The target is a putative L-lactate dehydrogenase operon regulatory protein from Acinetobacter. Its site is a mostly helical surface, formed by the start of the chain and a stretch near the middle.

Target sequence: MQEARTILEEGSAWYAAQRATKEDLALIRKYYDQISYFQSLGDDEQASLADAKFHLAIAEASHNLVLIQMMRGVFDLLQFNVLLGRRKVYSETHRFDQLHDQHFRVMDAIERHDPDAARDAVCGHIEFVVQQVRMIDEEEARRQRASRLNRI

The starting design is a 64-residue minibinder, two helices joined by a loop: SKEEAFEKFEEALKKLQKNYEQTVEIIESGENGDNTSETVKFFVKVSRLLFASLFESFEDSLNQ

The two are predicted to dock like this:
Amino acid sequence: MQEARTILEEGSAWYAAQRATKEDLALIRKYYDQISYFQSLGDDEQASLADAKFHLAIAEASHNLVLIQMMRGVFDLLQFNVLLGRRKVYSETHRFDQLHDQHFRVMDAIERHDPDAARDAVCGHIEFVVQQVRMIDEEEARRQRASRLNRI
Amino acid sequence: SKEEAFEKFEEALKKLQKNYEQTVEIIESGENGDNTSETVKFFVKVSRLLFASLFESFEDSLNQ
């Protein structure tokens, strides 16, 4: 999934930096602000949904019909919890601060109409997410092994 | 449960297949205005990754 996100979102951000209207930029910023709002309330589910809407708003701002449609497909998968099993990334405060800085850099590059910066910011963001998910999975695997040993 | 995992997988698969079909319609319509050959190459690459991700997620759910 993360490789598909990288390809789709890099292209989306690159086109969005060139094609976003004022209305598109306002919507991107709205969902950016909603991520931190719901995080401050401890509502990880709504923060995750706002994050998904942020990335979809960037795809909409690309005005590339193929990118928009394929990003909608990614969003649909998230709604079936196939992709949302990784919501634990948002529950840790220091990871959230890093993610939020990354979201700001993406949004800022789009607002500045800098396609290469927008693409690079998205790439770095997705790579960070992949690394964090891997670390969380390794931590859970270690905990599960320890739990089995304690039952004996 | 395994039954729950199969049901979730079947639902997700149907949605991804529908999205695939809708994307093909957009490409065939020419409405996007892009180079069709490059768009098809891009579409195939991303579609393979999306389907692979769905199958990987399903395998993970069966191992839990």

All structures and outcomes here are a model's predictions, untested by experiment. Each step alters the working design, the best so far, and is compared with it. Residues belong to the binder unless marked as the target's.

What do Lys14Ala, Phe42Ile and Asp60Glu do, when only Phe42, on the second helix, holds the target, at Ile7, Leu8, Val66 and Leu67? The variant is a better predicted binder and becomes the working design. Ile42 keeps target Ile7 and Leu67, Ile27 reaches target Val66, and Asp34 forms a salt bridge with target Arg19, although Thr23 leaves target Met70. A smaller hydrophobic side chain may let the binder settle differently, but no substitution can be credited alone.

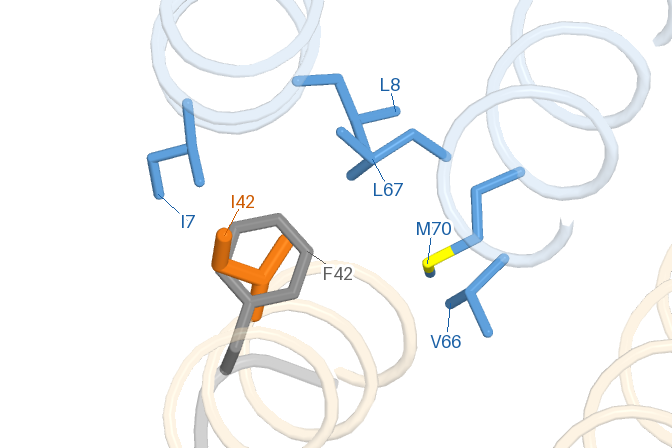
Phe42Ile, old side chain gray and new orange, with target Ile7, Leu8, Val66 and Leu67 in blue. Here and below, any dashes link polar atoms that lie close in one sampled model; the text counts only contacts that most of the models share.

Thr39 hydrogen-bonds to target Asn64 and touches target Val66, while Val46 sits against target Ile7, Leu8 and Met70. How do Thr39Ile and Val46Tyr fare? The design is predicted to bind far more weakly. Ile39 loses the hydrogen bond. Tyr46 trades target Ile7 for Val74 and bonds to the backbone of target Met70, but its ring may be too bulky here.

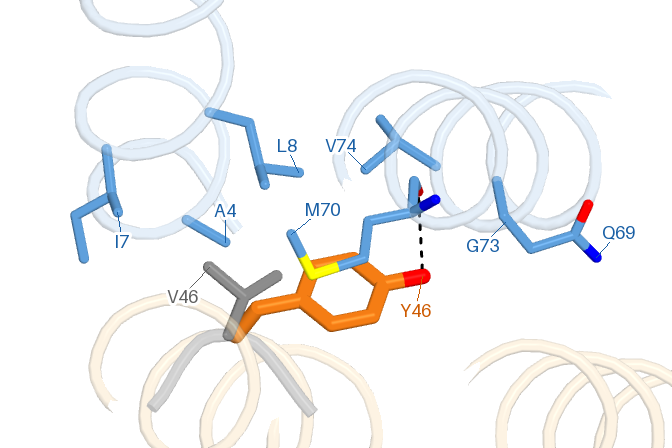
Val46Tyr among target Ile7, Leu8, Met70 and Val74.

What about Phe43Tyr, Ser57Trp and Ser61Ile, where Phe43 rests on target Met70, Ser57 grazes target Asn81 and Ser61 is free? This step is predicted to be very harmful. The binder cannot be placed reliably, so contacts offer no explanation, though burying a hydroxyl against methionine could be costly.

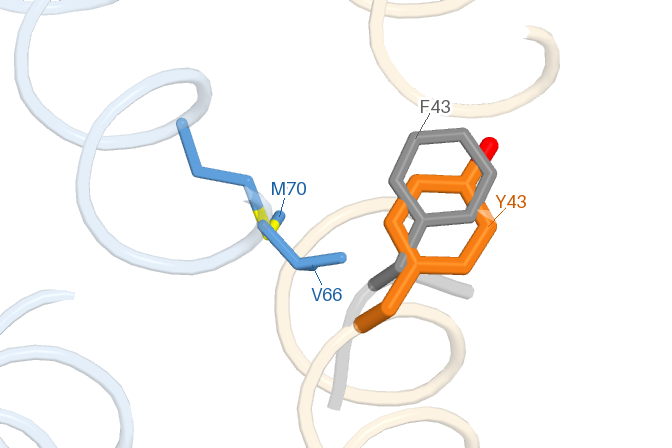
Phe43Tyr beside target Val66 and Met70.

On the first helix, Asn19 bonds to the backbone of target Gln69 and touches target Gly73. What if Asn19Asp comes with Ala12Thr, at a noncontacting position, and Ile42Lys, against target Ile7 and Leu67? Binding is far less likely, by the model, and no dependable arrangement emerges. Aspartate cannot donate a hydrogen bond as the amide can, and lysine brings charge to a hydrophobic patch; either could be responsible.

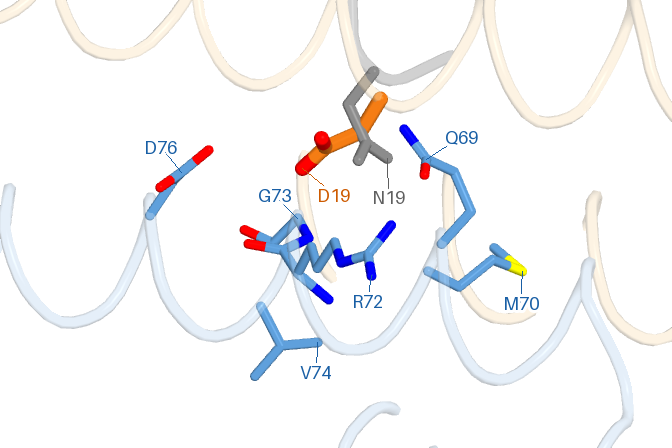
Asn19Asp, overlaid on the earlier pose, near target Gln69 and Gly73.

Ile26 lies against target Leu65 and Gln69, and Leu54 has no lasting partner. What follows from Ile26His and Leu54Gln? The result is a much poorer predicted binder. His26 loses target Leu65, Asn32 loses its bond to that residue's backbone, and Gln54 only brushes target Met1 and Leu77. Isoleucine's hydrophobic contact may help seat the nearby loop.

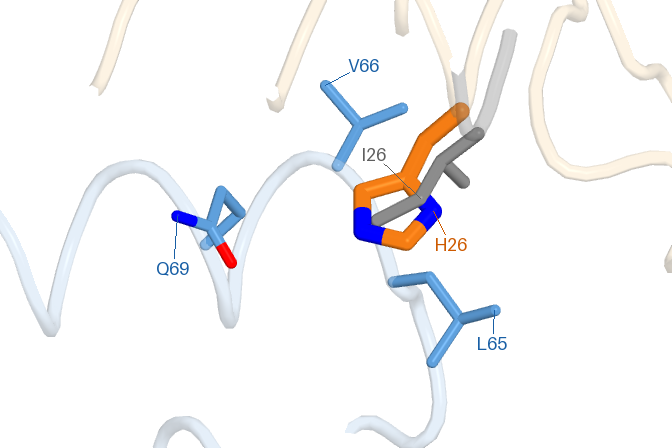
Ile26His with target Leu65, Val66 and Gln69.

How do Phe43Ile, facing target Met70, and Leu49Tyr, facing target Glu3 and Ala4, affect the design? It is predicted to bind much more weakly. With no trustworthy structure, the cause is unclear; removing one ring and adding another may spoil the second helix's fit.

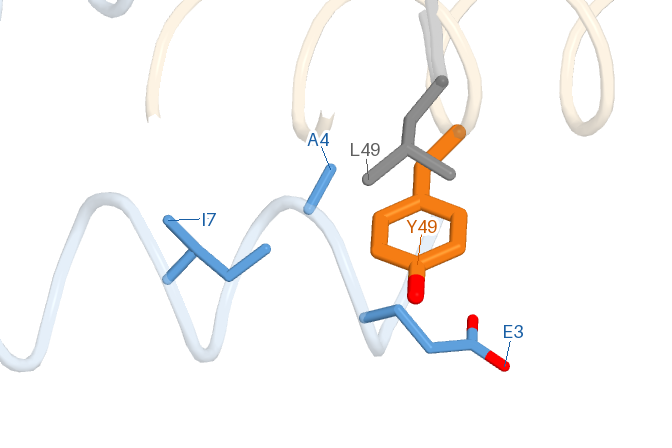
Leu49Tyr near target Glu3, Ala4 and Ile7.

What happens with Phe9Leu, Val46Thr and Leu54Arg, where only Val46 is engaged, with target Ile7, Leu8 and Met70? The step is predicted to be harmful. Thr46 loses target Ile7, and Arg54 skims target Leu77. Threonine is shaped like valine but polar, so this and the tyrosine result suggest that position 46 suits a compact hydrophobic residue.

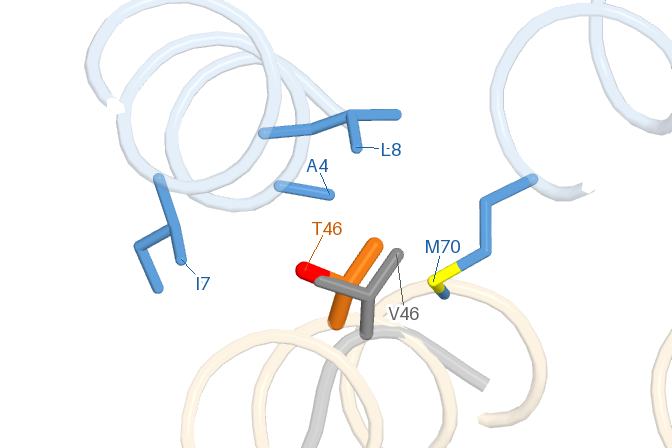
Val46Thr against target Ile7, Leu8 and Met70.

Loop residue Asn35 lightly touches target Val66, and Leu50 leans on target Val74. What comes of Asn35Arg and Leu50Asn? The variant is far less likely to bind, by the model, and its placement is uncertain. A polar amide facing a hydrophobic surface is a plausible cause, though the arginine may contribute.

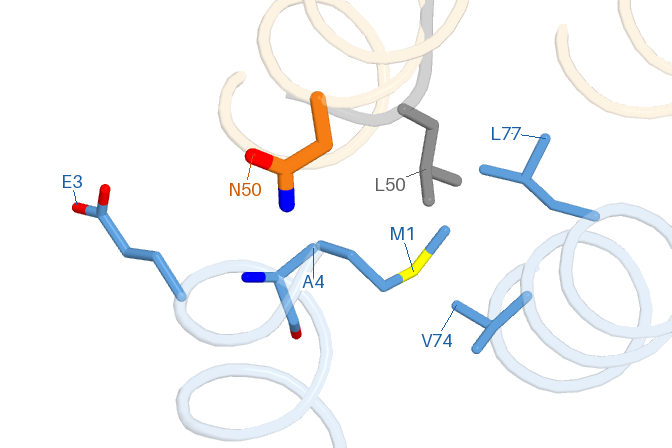
Leu50Asn, overlaid on the earlier pose, near target Ala4, Val74 and Leu77.

Ala12 is free, Phe43 meets target Met70, and Leu49 meets target Glu3 and Ala4. Where do Ala12Gln, Phe43Ile and Leu49Ile lead? They give a poorer predicted binder. Gln12 gains target Leu77, Ile43 adds target Val66, and Ile49 keeps leucine's partners, so the contacts do not explain the decline. Since Ile43 docks here, it probably did not cause the earlier loss of placement by itself.

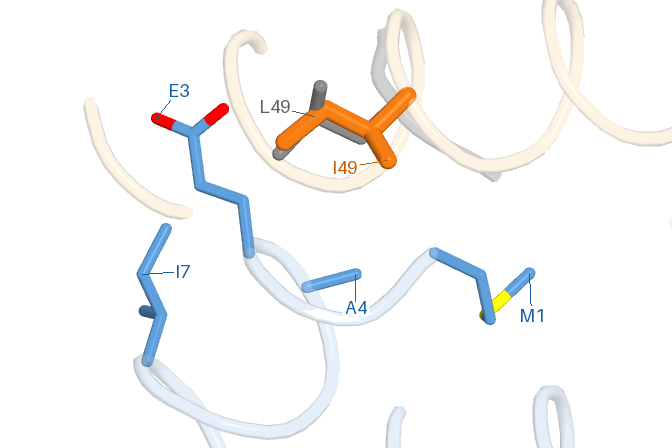
Leu49Ile beside target Glu3 and Ala4.

Near the binder's end, Ser57 grazes target Asn81 and Ser61 holds nothing. What do Ser57Ile and Ser61Glu change? Predicted binding is about the same, and the working design stays. Ile57 just reaches target Leu77, Glu61 finds no partner, and Asn19 leaves target Gly73. Both substituted positions seem peripheral in this design.

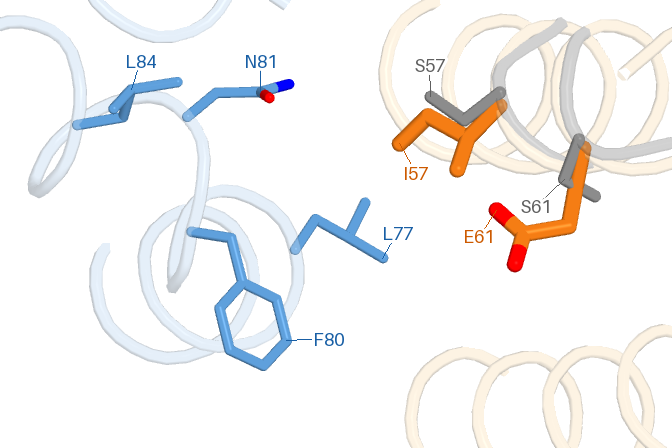
Ser57Ile and Ser61Glu with target Leu77, Phe80, Asn81 and Leu84.

What of Lys8Leu and Asn19Ser, given that Lys8 is unengaged and Asn19 bonds to the backbone of target Gln69? The design is predicted to bind more weakly. Binder Leu8 makes no lasting contact, and Ser19 only brushes target Gln69, Met70 and Gly73. Serine is probably too short to preserve the hydrogen bond.

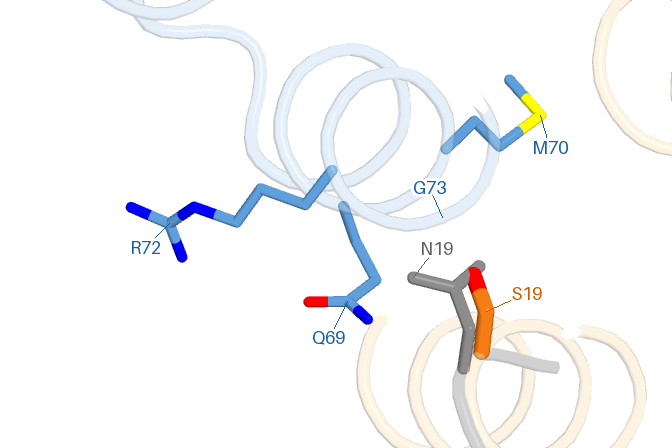
Asn19Ser opposite target Gln69, Met70 and Gly73.

Ala12 and Leu54 lack stable contacts, and Glu31 in the loop skims target Leu65. How do Ala12Ile, Glu31Asp and Leu54Lys turn out? Together they are predicted to be very harmful. No reliable complex emerges, and the sparse original contacts do not reveal why.

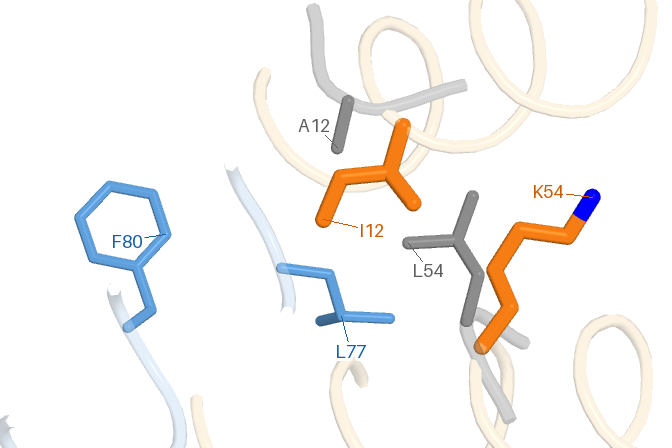
Leu54Lys and Ala12Ile near target Leu77 and Phe80.

What is the effect of Lys15Arg, where lysine grazes target Asp76, with Leu54Ala, where leucine is unengaged? The pair is predicted to be harmless but no improvement, and is not kept. Arg15 brushes target Asp76 and Phe80, Ala54 stays clear, and Lys8 and Glu11 meet target Phe80. Position 54 apparently needs no large side chain at this stage.

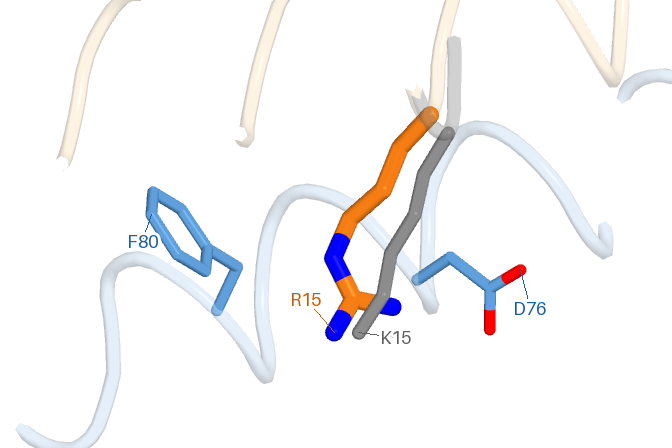
Lys15Arg beside target Asp76 and Phe80.

Neither Lys8 nor Tyr20 holds the target. What do Lys8Leu and Tyr20Arg bring? The variant is predicted to bind more tightly and becomes the working design. Binder Leu8 lies against target Phe80 and Leu83, Phe9 joins it on that ring, and Glu60 forms a salt bridge with target Arg86. A broader hydrophobic patch plausibly helps. Yet Lys8Leu made no such contact alongside Asn19Ser, so keeping Asn19 or adding Arg20, itself out of contact, may matter.

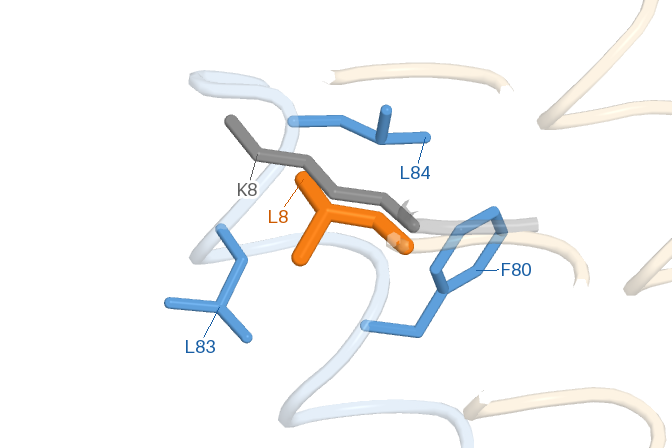
Lys8Leu with target Phe80, Leu83 and Leu84.

Glu28 is free, Thr39 rests on target Val66, and Ser53 lightly touches target Met1 and Leu77. How does the design respond to Glu28Leu, Thr39Asp and Ser53Ala? The step is predicted to be helpful, and all three are carried forward. Ala53 settles against target Met1, Asp39 keeps target Val66, and Leu28 stays free, while Lys15 gains target Asp76. Alanine may suit the nonpolar methionine better than serine does, though its effect is not isolated.

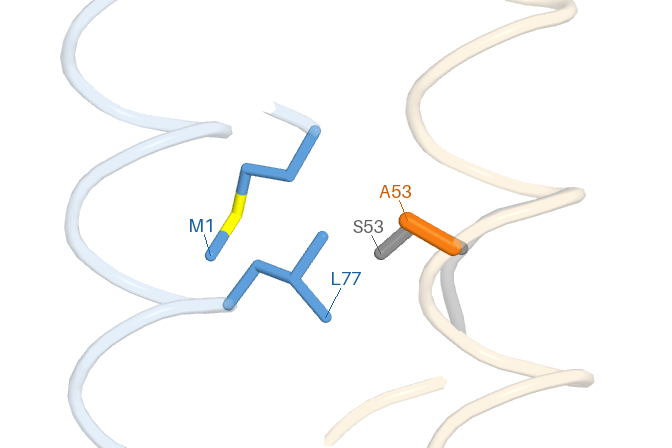
Ser53Ala near target Met1 and Leu77.

Gln22 hydrogen-bonds to target Gln69, Gly33 is a free loop residue, and Lys45 pairs with target Glu3 while touching target Ile7. What results from Gln22Lys, Gly33Pro and Lys45Arg? This is a far poorer predicted binder. None of the new residues holds the target, and the binder shifts, parting Phe9 and Ser57 from target Phe80 and Glu60 from target Arg86. Lost polar bonds or a loop stiffened by proline could be the cause.

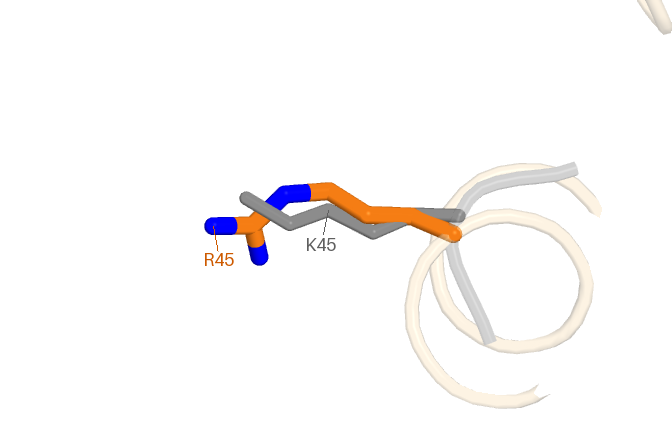
Lys45Arg, with the old binder overlaid on the new pose and no target residue near enough to draw.

Phe9 now touches target Phe80, Glu31 grazes target Leu65, and Leu50 spans target Gly73, Val74 and Leu77. What do Phe9Leu, Glu31Asn and Leu50Val do? Binding becomes much less likely, by the model, with no credible placement. The shorter side chains at 9 and 50 may fail to reach their hydrophobic partners.

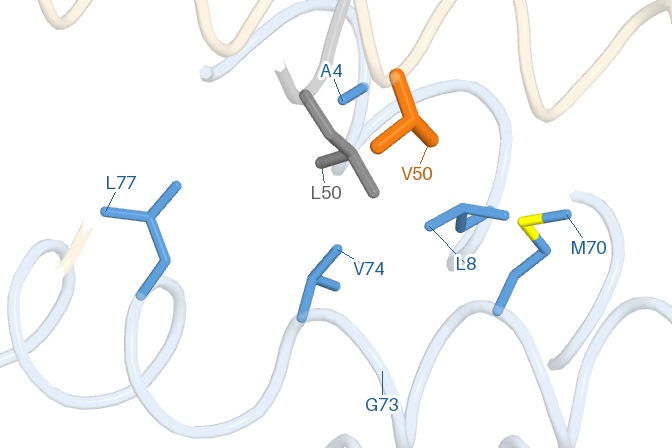
Leu50Val facing target Gly73, Val74 and Leu77.

With Glu31 and Leu50 starting from those same contacts, what about Glu31Val and Leu50Ala? The design is predicted to bind far more weakly. Val31 gains target Leu65 as Asn32 stops resting on it, and Ala50 retains only a faint touch on target Leu77. Together with the asparagine and valine variants, this suggests that position 50 needs leucine's hydrophobic bulk.

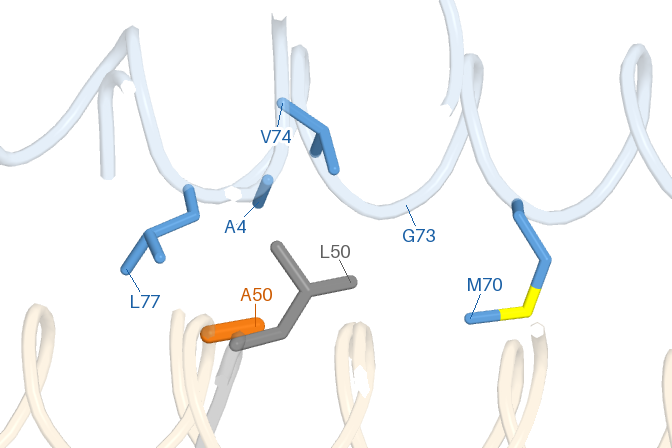
Leu50Ala opposite target Gly73, Val74 and Leu77.

Lys45 pairs with target Glu3, Leu54 now lies on target Leu77 and Phe80, and Phe58 skims that ring. How do Lys45Met, Leu54Met and Phe58Asn fare? They are predicted to be very harmful, leaving the complex poorly defined. Methionine cannot keep the salt bridge, and the other substitutions may loosen the packing around target Phe80.

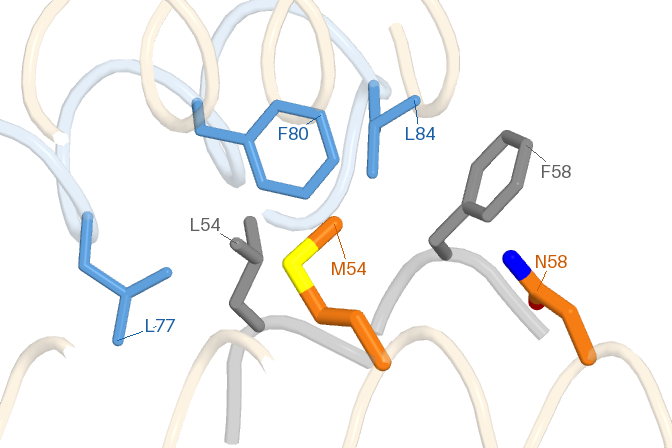
Leu54Met and Phe58Asn, overlaid on the earlier pose, with target Leu77, Phe80 and Leu84.

The best design overall, a far better predicted binder than the start, carries Lys8Leu, Lys14Ala, Tyr20Arg, Glu28Leu, Thr39Asp, Phe42Ile, Ser53Ala and Asp60Glu: SKEEAFELFEEALAKLQKNREQTVEIILSGENGDNTSEDVKIFVKVSRLLFAALFESFEESLNQ

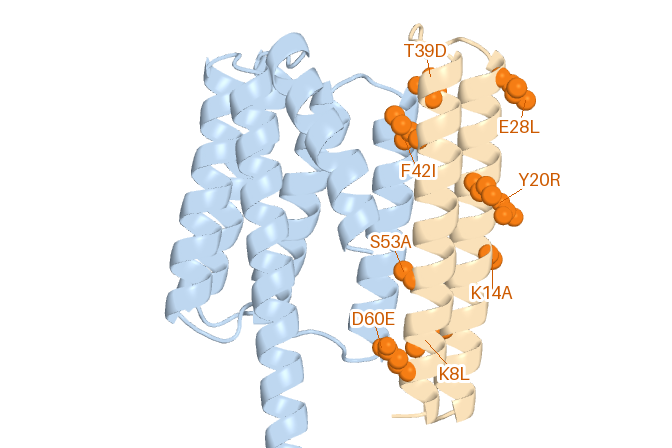
The final complex, target pale blue and binder pale orange, with side chains that differ from the start as orange spheres.

The predictions favor a closely fitted hydrophobic core: Ile42 on target Leu67, Phe43 on target Met70, compact Val46 among target Ile7, Leu8 and Met70, and Leu50 across target Gly73, Val74 and Leu77. Ile26 on target Leu65, Leu49 on target Ala4 and small Ala53 on target Met1 flank it, while binder Leu8, Phe9 and Leu54 extend it around target Phe80.

They also favor keeping the polar links: the amides of Asn19 and Gln22 to target Gln69, Asn32 to target Asn64 and Leu65, and salt bridges from Lys45 to target Glu3 and Glu60 to target Arg86. Because substitutions came in groups, each preference is an inference, but the predictions argue against polar or charged residues in the core, tyrosine at 43, 46 or 49, anything smaller than leucine at 50, and giving up the amide at 19.